Interviewer: The target is a response regulator receiver domain protein from Shewanella: MGINKCVLVVDDSRLSRIMITSIVQNSFPDWTVHEASNGQEAIDVARENQIDYVTLDLNMPVMNGLEAAPELLDLNPDVKIALLTANIQSSTQEQVKNLGIAFIPKPISGDKILDFLG

The starting design is a 63-residue minibinder: PPLFSTLEQMEDTFHRVIMSGDPALKRRAVRSFHALYRAAPESERRDLRRSYREFLAQWRAAQ

Computed backbone of the complex, before any changes:
């Protein structure tokens, strides 16, 4: 039968985490969702759990999304990461491309989240 | 009566309003935000404003 995936939702905004979690659970009710409010917490969760997908906000306290992404990839090179940001500047998009991760613009769109999760 | 009295309740309500697409509920949520904001200590107002701005952006995107 289908493989249940695990998604880690990383954003310092509780409203953002609620919205993304709702999108995932409505489309994939058997999937597991973990949450983190900063990059360091995300890494801690990824050490303790098998994470298949990460939605990763750029602007967070403690450790931002561009700082966290290479650490998450080091822990699991197969993890699929999407960086969420309102920042569409070419330098940010180039960093995303160089890390081999996906980019999703804010505001949060269910269609774009689901496209990433596949 | 206001729809919420704490930041957490406000964020839960904002999500439900966005999902509903109901302009009347949106107007009530906006009024409830202003009531909460006026009553809030200054130390909480930045977080309330940040969440409110995110709510408005998400509401517009959902229309």
């Amino acid at each position: 039968m289908g493989i249940n995936k695990c998604v880690l939702v990383v954003d310092d905004s509780r409203l953002s985490r609620i919205m993304i979690t709702s999108i995932v659970q409505n489309s994939f009710p058997d999937w597991t969702v973990h949450e983190a409010s900063n990059g360091q917490e995300a890494i801690d969760v990824a050490r303790e759990n098998q994470i298949d997908y990460v939605t990763l906000d750029l602007n967070m306290p403690v450790m931002n999304g561009l700082e966290a992404a290479p650490e998450l990839l080091d822990l699991n090179p197969d993890v699929k990461i999407a960086l969420l940001t309102a920042n569409i500047q070419s330098s940010t998009q180039e960093q995303v491309k160089n890390l081999g991760i996906a980019f999703i613009p804010k505001p949060i769109s269910g269609d774009k989240i689901l496209d990433f999760l596949g | 009566p206001p729809l919420f009295s704490t930041l957490e309740q406000m964020e839960d309500t904002f999500h439900r309003v966005i999902m509903s697409g109901d302009p009347a509920l949106k107007r009530r949520a906006v009024r409830s935000f202003h009531a909460l904001y006026r009553a809030a200590p200054e130390s909480e107002r930045r977080d309330l404003r940040r969440s409110y701005r995110e709510f408005l952006a998400q509401w517009r995107a959902a229309q």

How does it sit?

Designer: The structures and binding effects are all computed, not measured, and may be mistaken. Helices 1 and 3 face the target. On helix 1, E8, E11 and D12 form salt bridges with target R14. F14 rests against target L15, H15 against target I18 and M19, and the binder's own I18 against M19.

On helix 3, E54 hydrogen-bonds to target S13 and S16 and touches L15. Q58 lies against target M19, P107 and I108, hydrogen-bonding to the I108 backbone, and A61 meets P107. This design is our first template, the best so far, on which each edit is made and judged.

Interviewer: What does Q9->E do in helix 1?

Designer: Predicted affinity is about the same, so the template stays. Neither side chain makes lasting contact with the target, which probably explains why the added charge matters little.

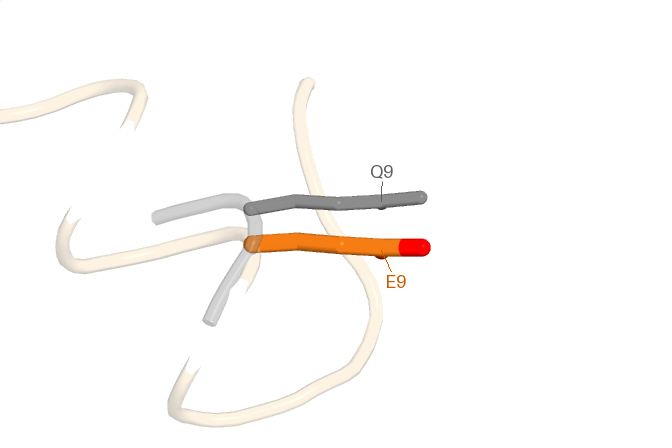
Q9->E, with no target residue near enough to draw; close-ups show the old side chain in gray, the new in orange and target residues in blue. Each close-up shows one of several predicted models, with close polar atoms joined by dashes; the text follows the consensus of the predictions, so the two can differ.

Interviewer: And I18->V, in the same helix?

Designer: It is predicted to bind far more weakly and is dropped. Isoleucine rests against target M19, whereas the valine variant has no reliable placement on the target. Being one carbon shorter may cost a hydrophobic contact, but there is no trustworthy structure to show it.

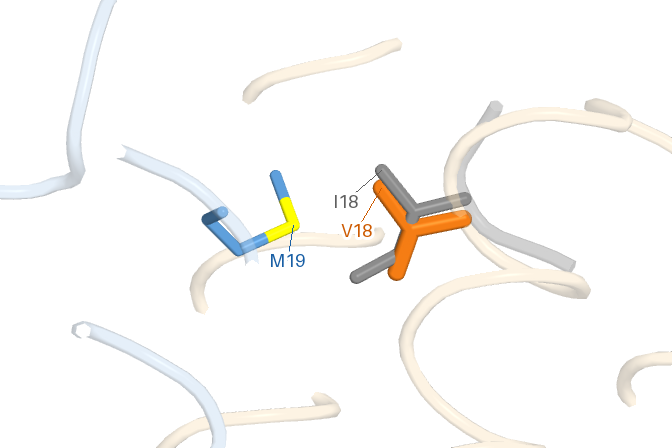
I18->V beside target M19.

Interviewer: What about its neighbor, V17->A?

Designer: Predicted affinity hardly moves, and valine stays. Neither residue engages the target consistently, so trimming this side chain seems to remove nothing the interface uses.

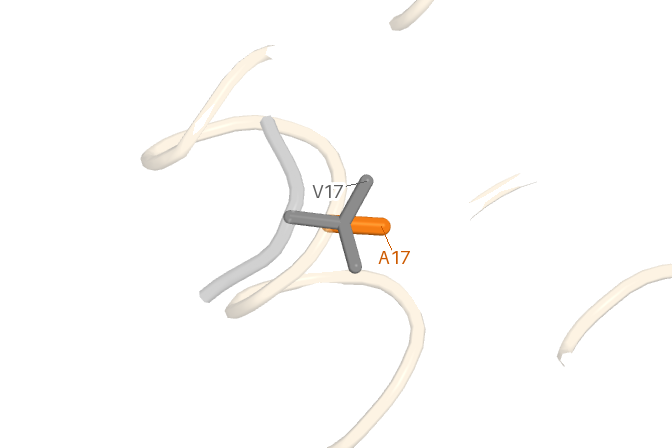
V17->A, with no target residue within drawing range.

Interviewer: How does E11->R fare in helix 1?

Designer: Predicted affinity decreases sharply, so it is discarded. Glutamate forms a salt bridge with target R14, while the arginine variant cannot be placed with confidence. Repulsion between two positive side chains is a likely cause.

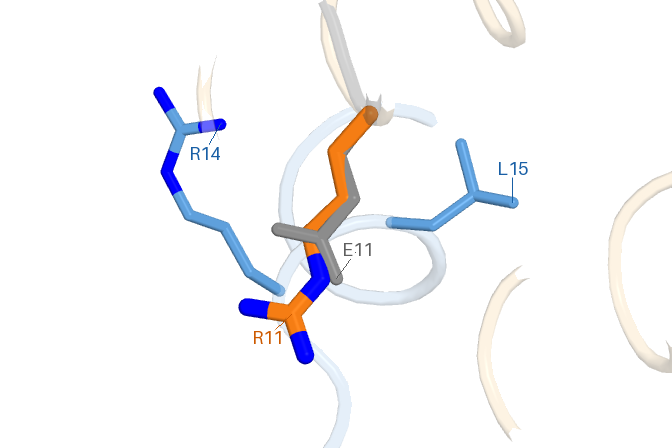
E11->R, overlaid on the template's pose, with target R14 and L15.

Interviewer: Over on helix 3, what comes of Q58->E?

Designer: The variant is predicted to bind more weakly, and we keep glutamine. Both residues touch target M19, P107 and I108 and hydrogen-bond to the I108 backbone, so the contacts don't explain it. Perhaps a charge is costly among these nonpolar side chains.

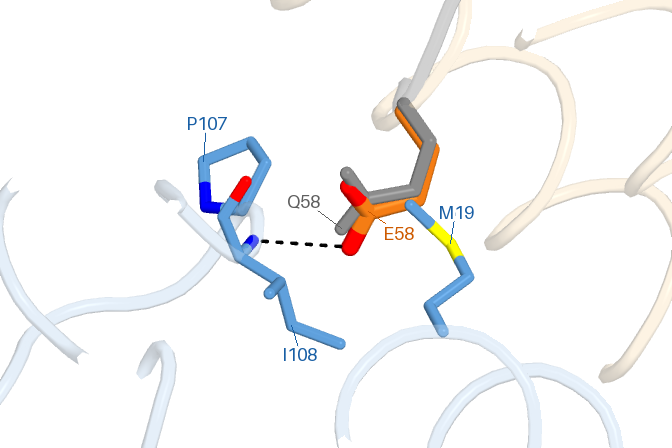
Q58->E with target M19, P107 and I108.

Interviewer: Suppose the step is E11->Q?

Designer: Predicted affinity decreases, leaving the template as it is. Glutamine still lies against target R14 but, being neutral, forms no salt bridge. Binder E54 also loses its contact with target L15 and its hydrogen bond to S16. Glutamate's shape without its charge appears insufficient.

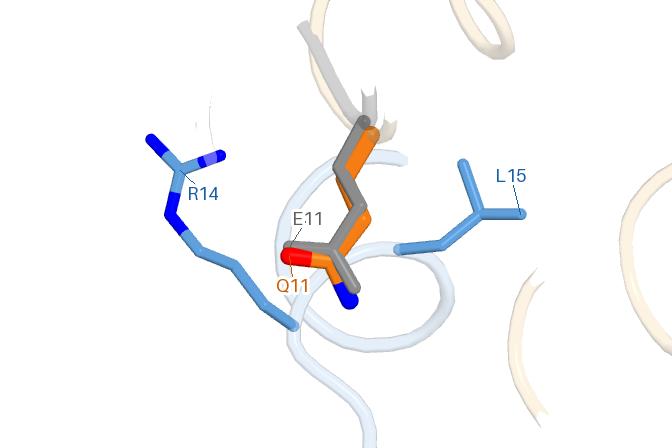
E11->Q near target R14 and L15.

Interviewer: What happens with H15->I, a turn further along helix 1?

Designer: That one is predicted to bind more weakly and isn't kept. Histidine covers target I18 and M19. Isoleucine keeps I18 but trades M19 for L15, and binder E54 loses its own L15 contact. The flat ring may fit this surface better than a branched, more hydrophobic side chain.

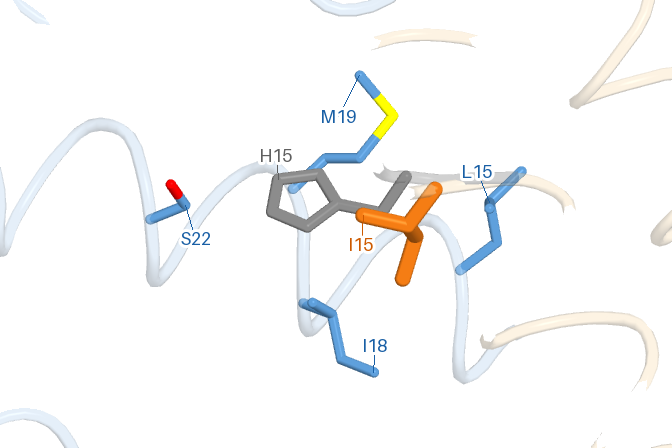
H15->I with target L15, I18, M19 and S22.

Interviewer: And S51->A in helix 3?

Designer: There is no real change in predicted affinity, so serine remains. Both residues only graze target L15, and the hydroxyl apparently contributes little.

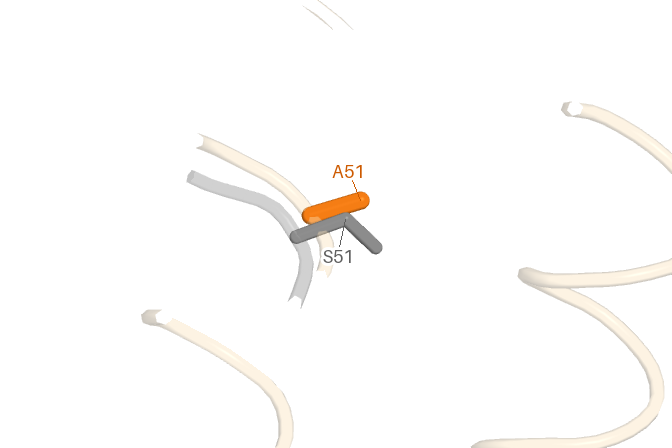
S51->A, with no target residue close enough to show.

Interviewer: What does I18->T give?

Designer: Predicted affinity decreases, and isoleucine stays. Threonine only brushes target M19, where isoleucine sits firmly, and binder Q58 loses its hydrogen bond to the target I108 backbone. A smaller, more polar side chain is probably a poor partner for methionine.

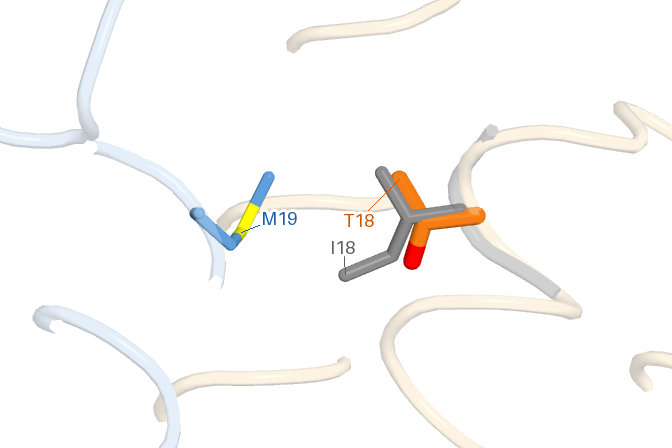
I18->T next to target M19.

Interviewer: What about Y37->D, in helix 2?

Designer: It is predicted to bind more tightly and becomes the new template. Neither tyrosine nor aspartate holds a contact with the target, so the contacts leave the gain unexplained. An effect on the binder's fold or overall charge is possible, but that is conjecture.

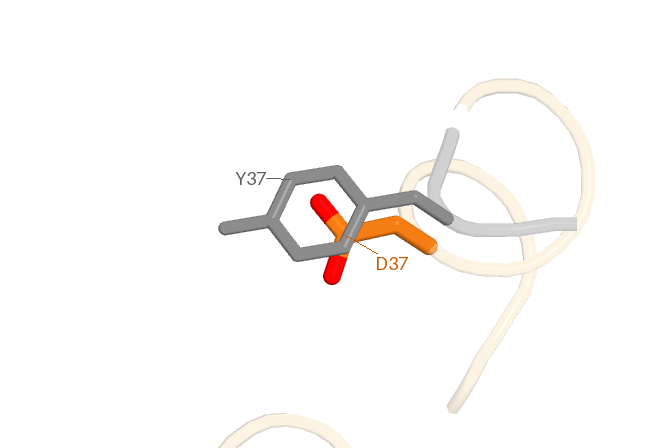
Y37->D, with no target residue near enough to appear.

Interviewer: On that template, what does E11->D do?

Designer: Predicted affinity increases, so D11 is carried forward with D37. Glutamate lies against target R14 and forms a salt bridge with it; the shorter aspartate gives up both and rests against target L15. That particular bridge is evidently dispensable. My inference is that aspartate fits better while keeping a negative charge in the neighborhood of R14.

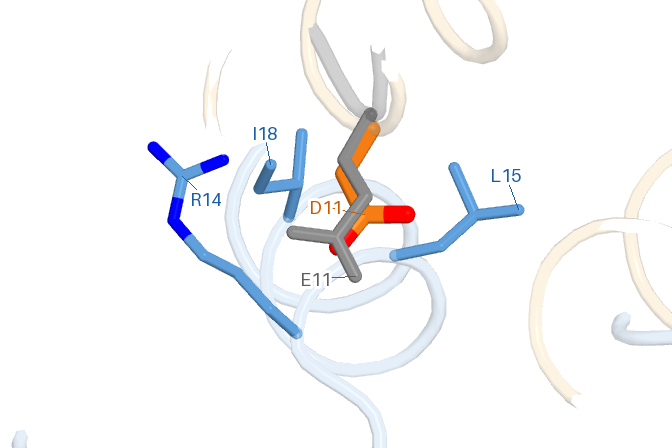
E11->D with target R14, L15 and I18.

Interviewer: How about R50->M in helix 3?

Designer: Predicted affinity stays about level, and the edit isn't adopted. In the current template, R50 forms a salt bridge with the target's D12. Methionine instead lies against target D12 and S13, while binder E54 regains contact with target L15. The added packing may offset the lost charge pair.

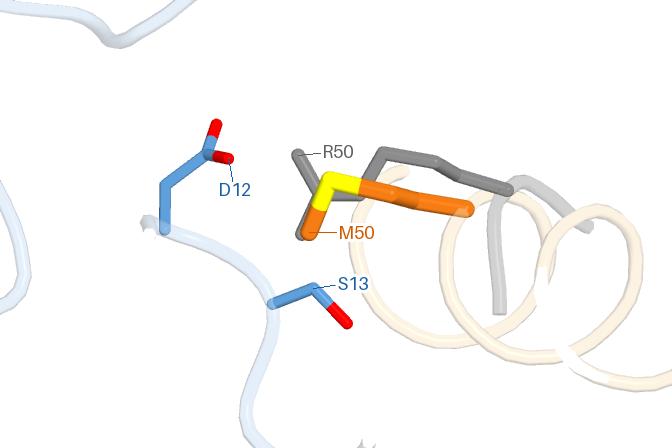
R50->M beside target D12 and S13.

Interviewer: What does I18->V do now that D11 and D37 are present?

Designer: It is predicted to bind more weakly, so isoleucine is retained. The drop is less severe than before, and this time there is a pose to inspect: valine scarcely reaches target M19. Together with threonine, that suggests the position needs isoleucine's reach.

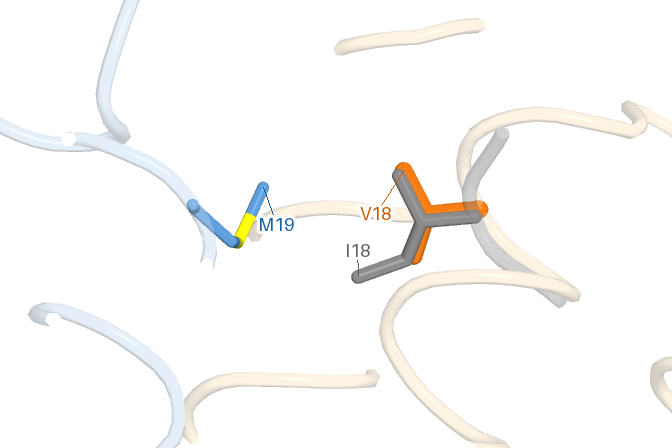
I18->V with target M19.

Interviewer: And E54->N in helix 3?

Designer: Predicted affinity decreases greatly, and glutamate stays. Asparagine still hydrogen-bonds to target S13 and S16, so the contacts alone don't account for the loss. A charged carboxylate generally accepts stronger hydrogen bonds than a neutral amide, and length may matter too; this step changes both.

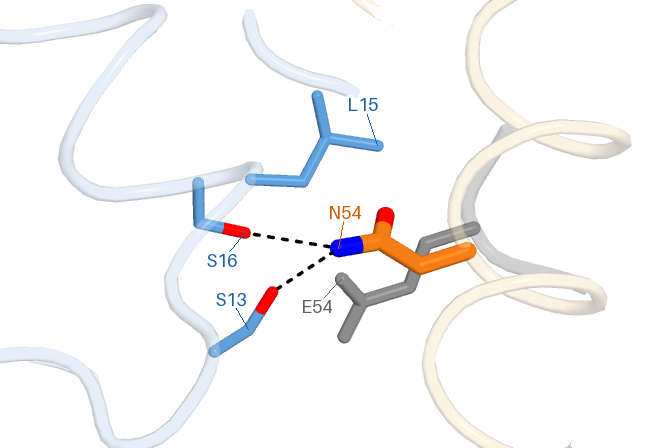
E54->N with target S13, L15 and S16.

Interviewer: What follows from Q58->N?

Designer: Predicted affinity is essentially unchanged, and the template keeps glutamine. Asparagine retains target M19 and the hydrogen bond to the I108 backbone, but no longer packs against P107 or I108. Taken with the glutamate result, a neutral amide seems to matter more here than length.

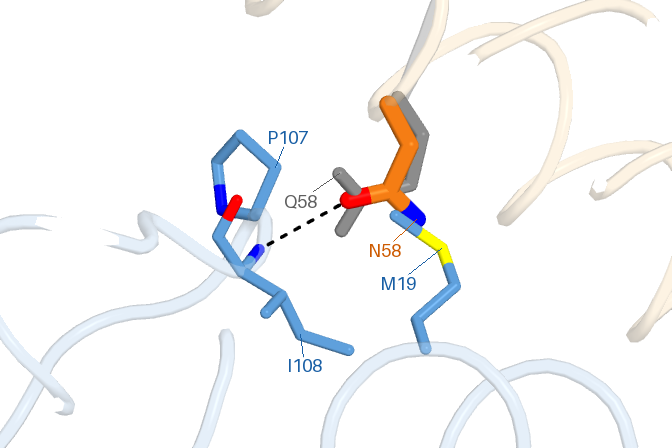
Q58->N near target M19, P107 and I108.

Interviewer: What about D12->S in the binder's helix 1?

Designer: This variant is predicted to bind more weakly and is set aside. Aspartate's salt bridge with target R14 gives way to a glancing contact with target I18, and binder E8 loses its backbone hydrogen bond with R14. The charge probably helps hold that arginine in place.

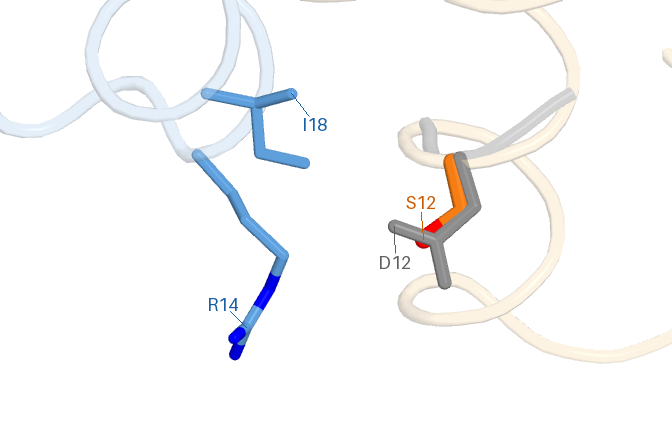
Binder D12->S with target R14 and I18.

Interviewer: And D11->V?

Designer: Predicted affinity decreases, so aspartate remains. Valine keeps the contact with target L15 and adds one with R14, while binder E8 stops packing against R14. Extra contact doesn't ensure a gain. Arginine, glutamine and valine each fall behind an acid here, which points to negative charge as the useful property.

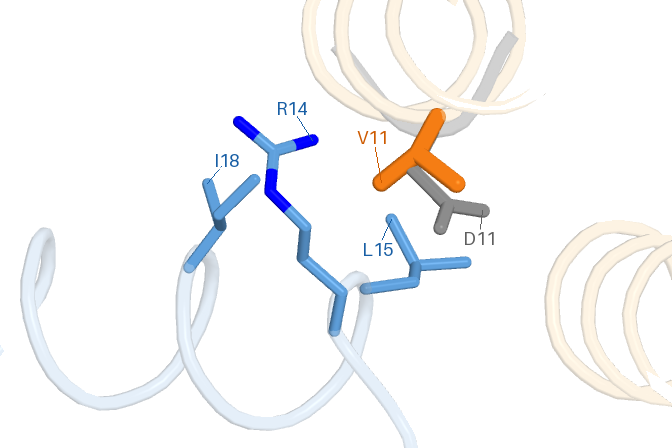
D11->V with target R14, L15 and I18.

Interviewer: Which design is best overall?

Designer: The one carrying E11->D/Y37->D, each edit having helped in its own step. It is predicted to bind far more tightly than the start, with a confidently modelled interface.

Its sequence is: PPLFSTLEQMDDTFHRVIMSGDPALKRRAVRSFHALDRAAPESERRDLRRSYREFLAQWRAAQ

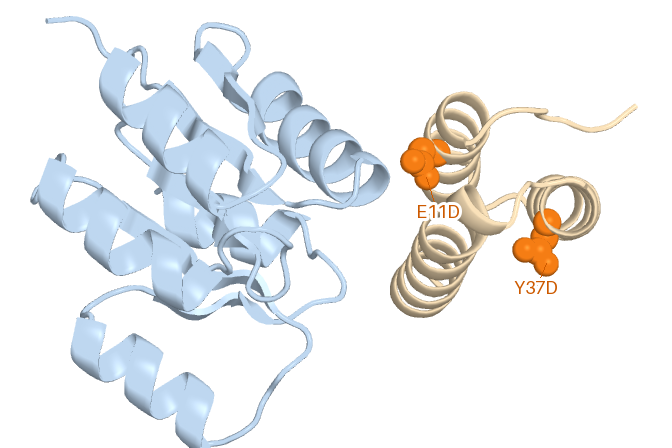
The final complex, with the target pale blue, the binder pale orange and the side chains that differ from the start as orange spheres.

Interviewer: So what does this target want from a binder?

Designer: The predictions favor acids around target R14: binder E8 and D12 form the salt bridges, and aspartate does best of the residues tried at 11. The hydrophobic patch of target L15, I18 and M19 is covered by binder F14, H15 and I18, with histidine preferred over isoleucine at 15 and isoleucine over smaller residues at 18. On helix 3, they favor glutamate at 54 for target S13 and S16, and a neutral amide at 58 for the I108 backbone. Binder E8, F14 and A61, which meets target P107, are never varied, so their roles rest on contacts alone.

Away from the interface, aspartate is favored at 37 for unclear reasons, while binder positions 9, 17, 50 and 51 tolerate the edits tried. The predictions argue against a positive or neutral residue at 11, removing the acid at 12 or 54, shrinking 18, or putting a negative charge at 58.